# Mutating a nanobody against a FeoA domain protein

The target is a FeoA domain protein: MHKEAALSSLSEGGKGSIKSISADGPMRDRLRSLGLIEGCTVECLHKGPSGGIAAYLICGAVIAIRREDADKIIAEICDESQISP

The starting nanobody, numbered sequentially rather than by an antibody scheme: QVQLQESGGGLVQAGGSLRLSCAASGRTSSIILMGWFRQAPGKEREFVATVNWSDGKTVYADFVKGRFTLSRDNAKNMVYLQMNSLKPEDTAVYYCGALGDDDDDGFVRRIQYWGQGTQVTVSS

All structures and binding effects described here are computed predictions, not experimental measurements.

## 1. What does R110->K do in CDR3?

Predicted binding is essentially unchanged. The binder's R110 rests against L34, in a target helix, and lysine does the same. Both side chains carry a positive charge at the end of a hydrocarbon stem, and either stem appears adequate for meeting the leucine. The starting design remains the baseline, the best design so far, on which each candidate is built.

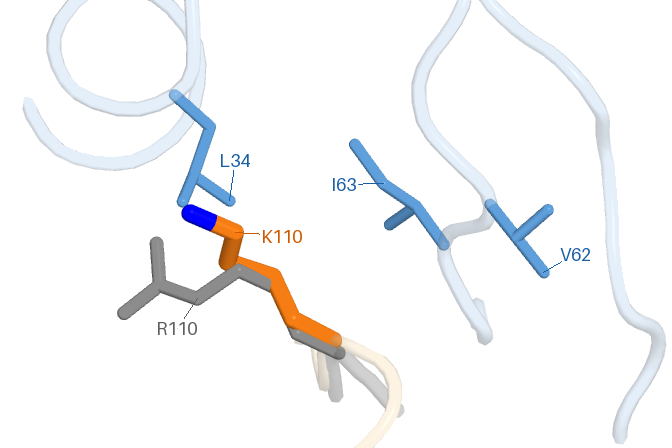
R110->K beside target L34, V62 and I63, with the old side chain gray, the new one orange and target residues blue. These views use one predicted model apiece and draw its polar contacts as dashes; some don't hold up in repeat predictions, and the text doesn't count them.

## 2. How does T50->I + R109->V fare?

Predicted affinity falls, and the baseline stays. Before the mutations, T50 in CDR2 hydrogen bonds to target H46, and R109 in CDR3 pairs its backbone with that of target A64. This candidate cannot be placed reliably on the target, so its contacts are unknown. Losing the threonine hydroxyl is a plausible cost, but neither mutation can be singled out.

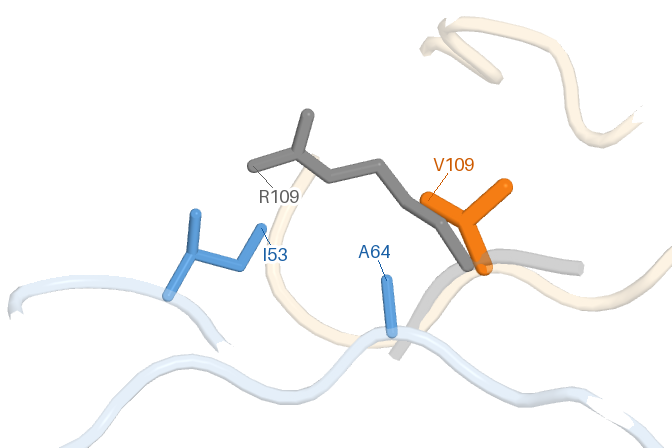
R109->V with target I53 and A64.

## 3. What comes of K57->R + D105->F + V108->G?

Predicted binding is improved, and all three mutations enter the baseline. In CDR2, K57 only grazes target E12 and H46, whereas arginine forms a salt bridge with E12. In CDR3, D105 has no stable partner, while phenylalanine lies against target I53, A64, I65 and R66, a largely nonpolar patch of strands that suits a ring better than a carboxylate.

Glycine at 108 gives up valine's packing with target R30, L31, L34, I63 and I65, and makes a backbone hydrogen bond to R30 instead. The binder also loses N52's backbone bond to target H46 and F107's contact with target D69. The gains seem to outweigh these losses, though the credit cannot be divided.

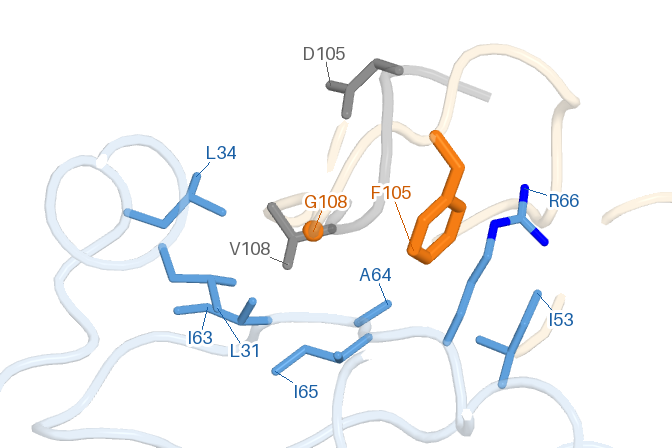
V108->G and D105->F among target L31, L34, I53 and I63 through R66.

## 4. What happens with I32->Y in CDR1?

Predicted affinity rises. In the baseline, the binder's I32 makes no lasting contact. Tyrosine reaches target K47, G48, I53 and A55, and hydrogen bonds to the backbone of H46 and A55. The binder's framework residue F47 also gains contact with target V62. The larger side chain probably fills space that isoleucine leaves open between the target's strands and loop. Y32 is carried forward.

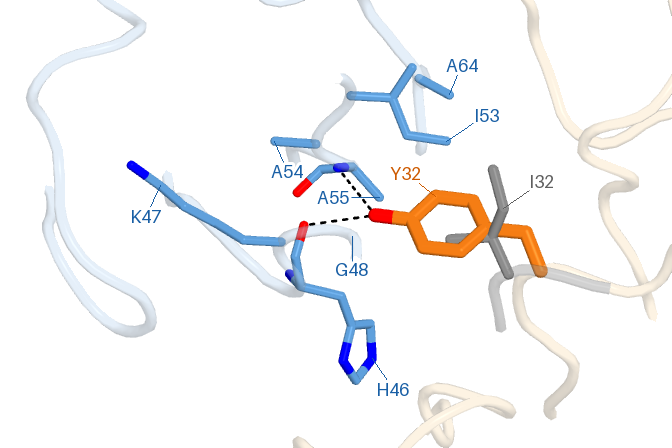
I32->Y with target H46, K47, G48, I53, A54 and A55.

## 5. Does S54->L + F107->L change predicted binding?

It is predicted to weaken binding greatly, so neither mutation is kept. In CDR2, leucine at 54 touches target P49, as serine does. In CDR3, F107 covers P26, M27 and R30 on a target helix, while leucine keeps only M27 and R30. The binder's F47 also loses target V62. Thinner packing may contribute, but these modest changes do not fully explain so large a drop.

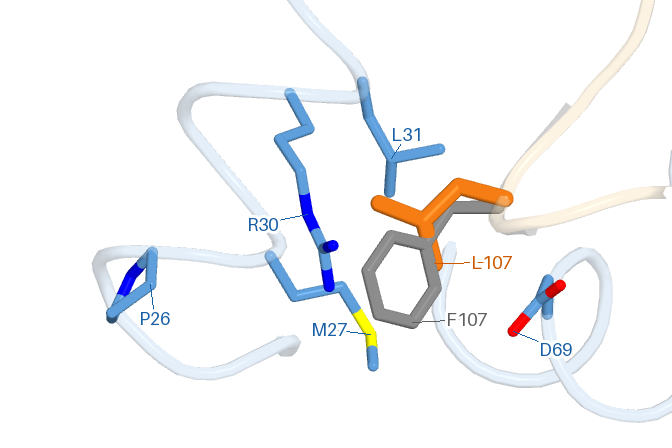
F107->L near target P26, M27, R30, L31 and D69.

## 6. What is the effect of S54->R + F105->L?

The predicted effect is about neutral, and the baseline holds. Arginine at binder position 54 takes over serine's contact with target P49. Leucine at 105 still meets target I53 and R66 but no longer reaches A64. A smaller hydrophobic side chain seems able to do much of the ring's job here, at least in this pairing.

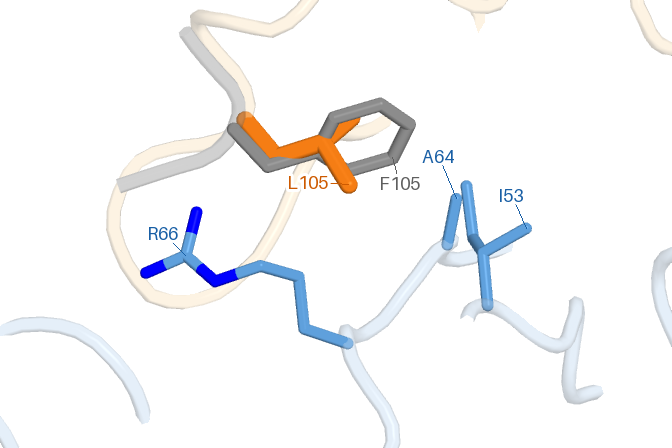
F105->L with target I53, A64 and R66.

## 7. How does CDR2 take V51->T + R57->Y + T58->Y?

Predicted binding is reduced, and the candidate is set aside. Tyrosine at binder position 57 still leans on target E12 but, being uncharged, cannot keep arginine's salt bridge. Position 51 only brushes target H46 as either valine or threonine, and position 58 goes from a faint touch on H46 to no persistent contact. The missing charge pair is the likeliest cause, although it is not tested alone.

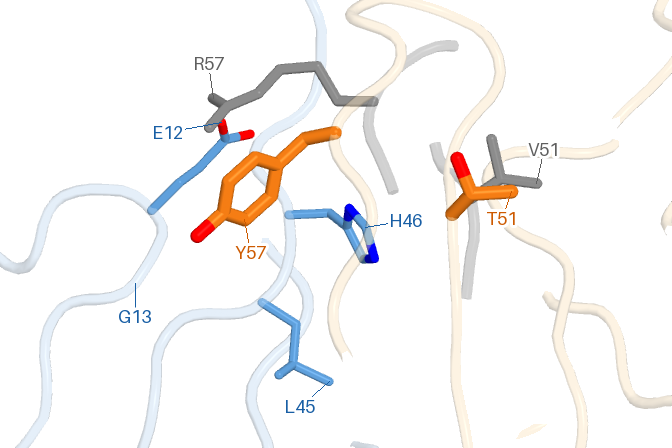
R57->Y and V51->T beside target E12, G13, L45 and H46.

## 8. Where does V51->I + F107->Y lead?

Predicted affinity stays about level, so the baseline is retained. Isoleucine at binder position 51 is as marginal to target H46 as valine. Tyrosine at 107 keeps target M27 and R30 and trades P26 for L31. This helix face apparently accepts a ring in more than one placement, and contact with P26 looks dispensable.

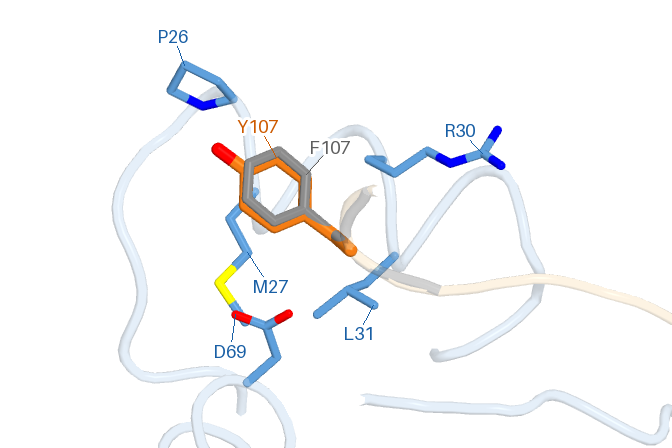
F107->Y with target P26, M27, R30, L31 and D69.

## 9. What does Y32->F + L33->V do in CDR1?

The pair is predicted to strengthen binding and joins the baseline. Phenylalanine at 32 loses tyrosine's hydrogen bonds to the target backbone, but keeps its packing with K47, G48, I53 and A55 and extends it to H46 and A54. Next door, the binder's L33 only skims target H46 and A55, whereas valine settles against H46.

A close fit may matter more here than the hydroxyl's bonds, which must repay the cost of taking a polar group out of water. Either mutation, or both, could be responsible.

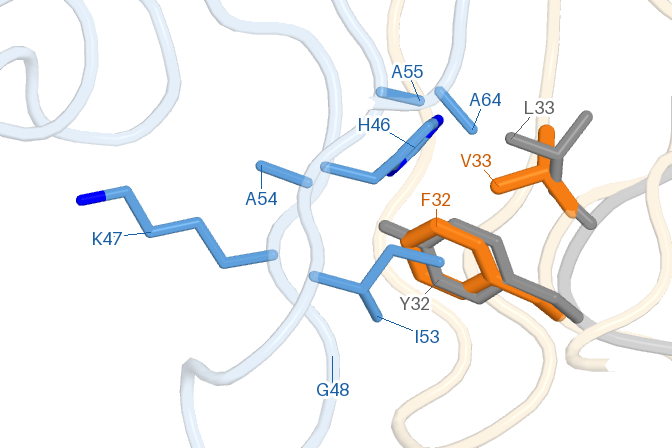
Y32->F and L33->V with target H46 through G48 and I53 through A55.

## 10. How does L99->R + F107->L turn out?

Predicted affinity falls sharply, and the baseline stands. Arginine at 99 in CDR3 still contacts target A64, but brings a charge to a nonpolar spot. Leucine at 107 keeps target M27 and R30, leaves P26 and picks up L31 and D69.

Elsewhere in the loop, F105 loses target A64, G108 loses its hydrogen bond to target R30, and R110 loses one to the backbone of target S33. This suggests that CDR3 as a whole sits less well, through either mutation or both.

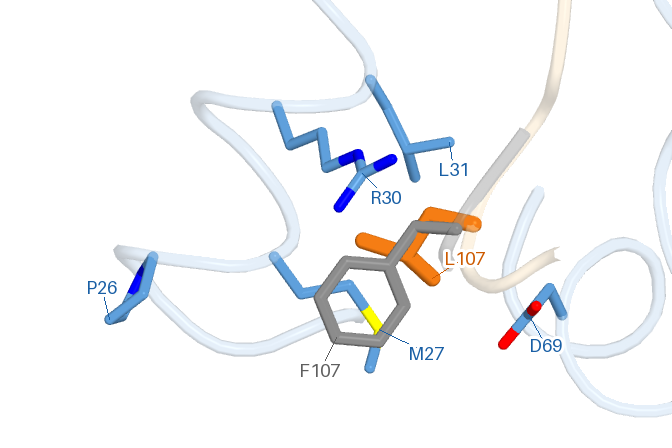
F107->L alongside target P26, M27, R30, L31 and D69.

## 11. What follows from N52->D + G108->H?

The predicted effect is strongly negative, and both mutations are dropped. The binder's N52 packs against target H46 and hydrogen bonds to the backbone of K47. Aspartate keeps the packing but loses the bond, and puts a negative charge near target E12. Histidine at 108 touches target R30 and L34 in place of glycine's backbone bond to R30.

In CDR2, T50 loses its backbone bond to target H46, S54 leaves target P49, and D55 no longer sits near E12. Repulsion may be displacing this loop, though added bulk at 108 could also contribute.

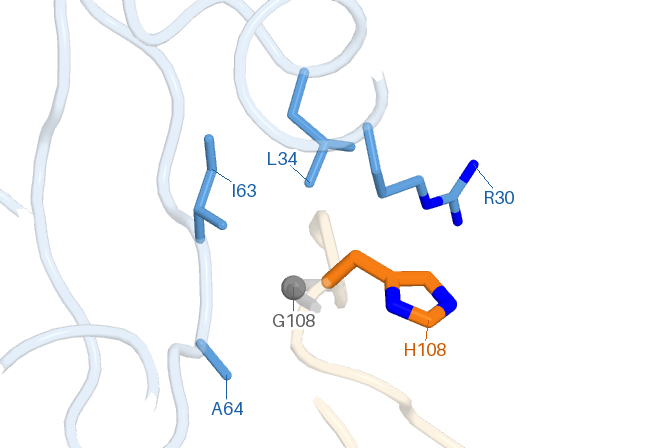
G108->H with target R30, L34, I63 and A64.

## 12. Does R110->P make a difference?

Predicted binding is about the same, leaving the baseline in place. The binder's R110 hydrogen bonds to the backbone of target S33 and L34 and also packs against L34. Proline retains only the packing. Those bonds and the positive charge therefore seem to add little, or else proline's rigidity compensates for them.

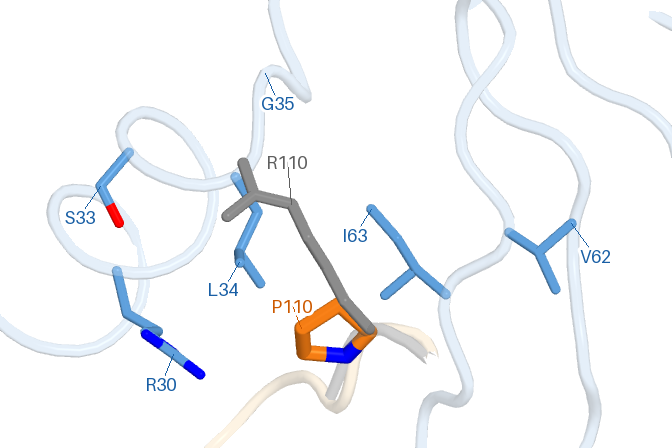
R110->P near target R30, S33, L34 and G35.

## 13. How does CDR3 respond to F105->L + G108->I + R110->W?

This combination reduces predicted binding and is not kept. Leucine at 105 holds none of phenylalanine's contacts with target I53, A64 and R66. Isoleucine at 108 exchanges the backbone bond to target R30 for packing with L31 and L34. Tryptophan at 110 meets target L34 and I63 without arginine's hydrogen bonds.

Since L105 does reach the target in candidate 6, its bulkier neighbors may be shifting the loop here. More hydrophobic bulk is no guarantee of a better fit.

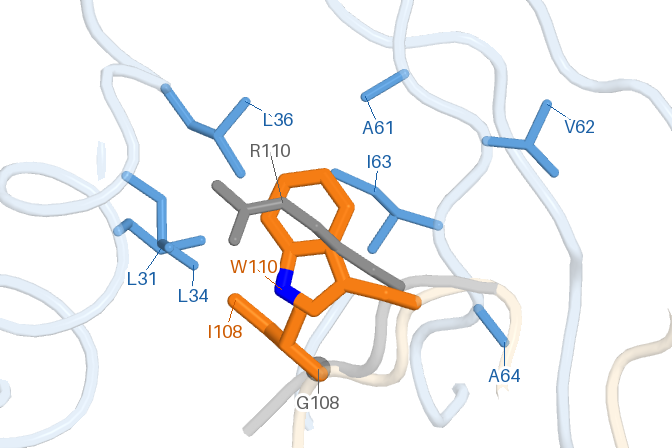
G108->I and R110->W among target L31, L34, V62, I63 and A64.

## 14. What does F107->V do on its own?

It leaves predicted affinity roughly unchanged, and the baseline keeps F107. Valine holds target M27 and R30 and swaps P26 for L31, while the binder's G108 loses its backbone bond to R30. Neither the ring nor that bond appears essential. Loss of aromaticity therefore cannot by itself explain candidates 5 and 10, where leucine's particular shape or the accompanying mutations may be the cause.

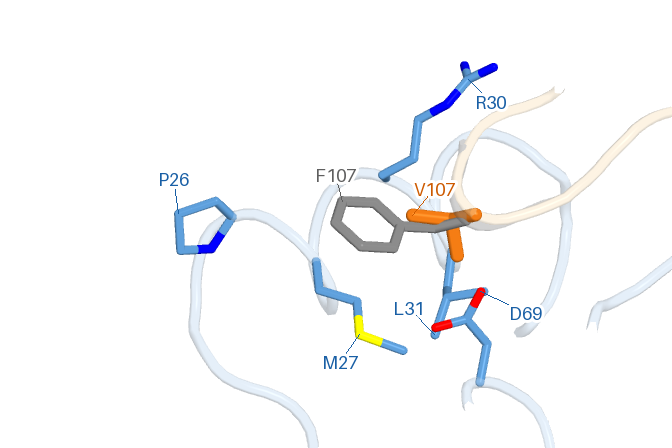
F107->V beside target P26, M27, R30, L31 and D69.

## 15. What about I111->V?

There is no appreciable change in predicted binding, and the baseline keeps I111. Both side chains at this CDR3 position rest on target V62, and the valine variant adds a hydrogen bond between the two backbones. The extra bond may offset the smaller side chain, or both differences may be minor.

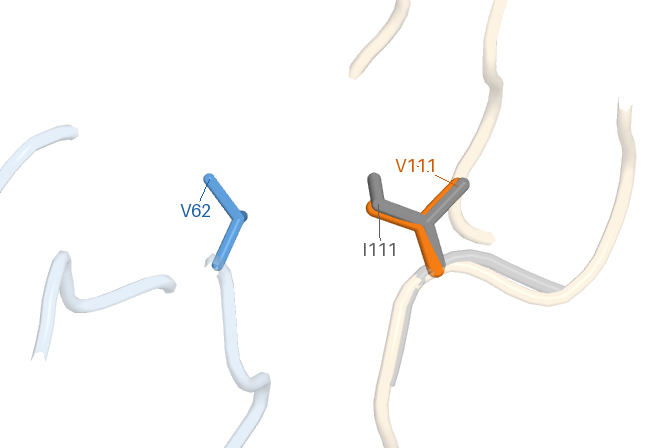
I111->V with target V62.

## 16. What results from F32->L + R110->G?

Predicted binding is greatly reduced, so the baseline stays. Where the binder's F32 fits against target H46 through G48 and I53 through A55, leucine only grazes G48 and I53. Glycine at 110 gives up target S33 and L34 and scarcely reaches V62 and I63. The binder's T50 loses its backbone bond to target H46, although N52 gains a hydrogen bond to target E12.

Because position 110 tolerates lysine and proline, the lost ring is the stronger suspect. Still, both of those keep the L34 contact, so glycine may share the blame.

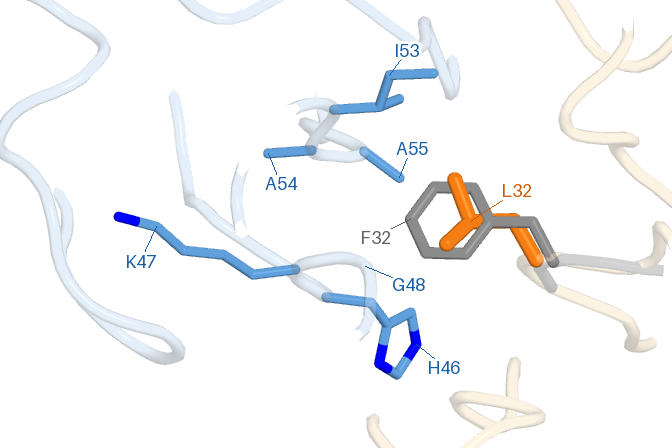
F32->L with target H46, K47, G48, I53, A54 and A55.

## 17. How does S54->Y play out in CDR2?

Predicted affinity holds about steady, and the mutation is not adopted. Serine touches target P49, and tyrosine spreads onto G48 as well. The ring probably lies on an exposed target loop, where extra contact earns little.

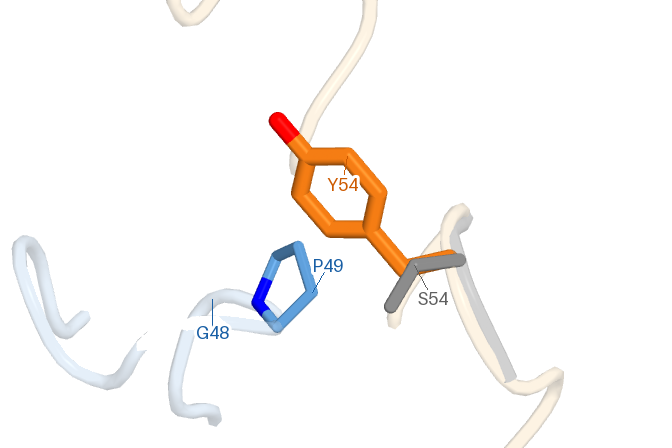
S54->Y beside target G48 and P49.

## What does this target want from a binder?

The best design is candidate 9, which carries I32->F + L33->V + K57->R + D105->F + V108->G. Its predicted binding is greatly improved over the start, and its interface is modelled with moderate confidence.

Its sequence is: QVQLQESGGGLVQAGGSLRLSCAASGRTSSIFVMGWFRQAPGKEREFVATVNWSDGRTVYADFVKGRFTLSRDNAKNMVYLQMNSLKPEDTAVYYCGALGDDDDFGFGRRIQYWGQGTQVTVSS

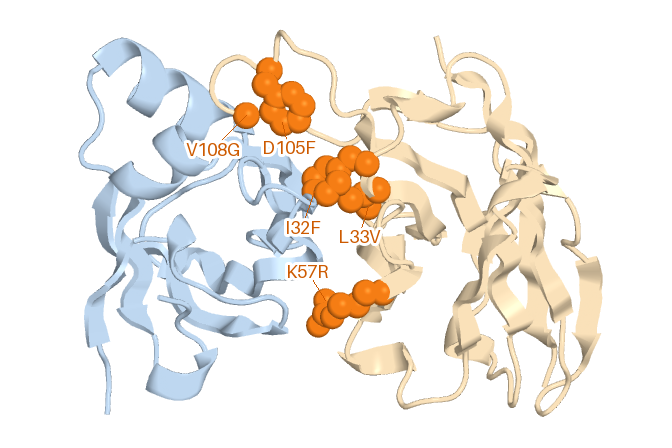
The whole final complex, with the target pale blue, the binder pale orange and side chains that differ from the start as orange spheres.

The predictions most clearly favor an aromatic ring at binder position 32, against target H46 through G48 and I53 through A55. Phenylalanine with valine at 33 does best. They also favor arginine at 57 opposite target E12, a hydrophobic side chain at 105 against target I53 and R66, and glycine at 108, though these three earn their place as a group.

Around them, the favored design keeps the polar T50 and N52 for hydrogen bonds to target H46 and K47, and the nonpolar L99 on target A64, which also pairs with the binder's backbone at 109. Framework residues F37 and F47 cover target V62, and D62 forms a salt bridge with target K15, but none of the three is tested.

The predictions leave room for lysine or proline at binder position 110, valine at 111, tyrosine at 54, and valine or tyrosine at 107. They disfavor candidates with leucine at 32 or 107, aspartate at 52, tyrosine at 57, arginine at 99, bulky replacements for G108, or T50->I + R109->V. Each of those warnings comes from combined mutations, so it marks a risk without isolating a cause.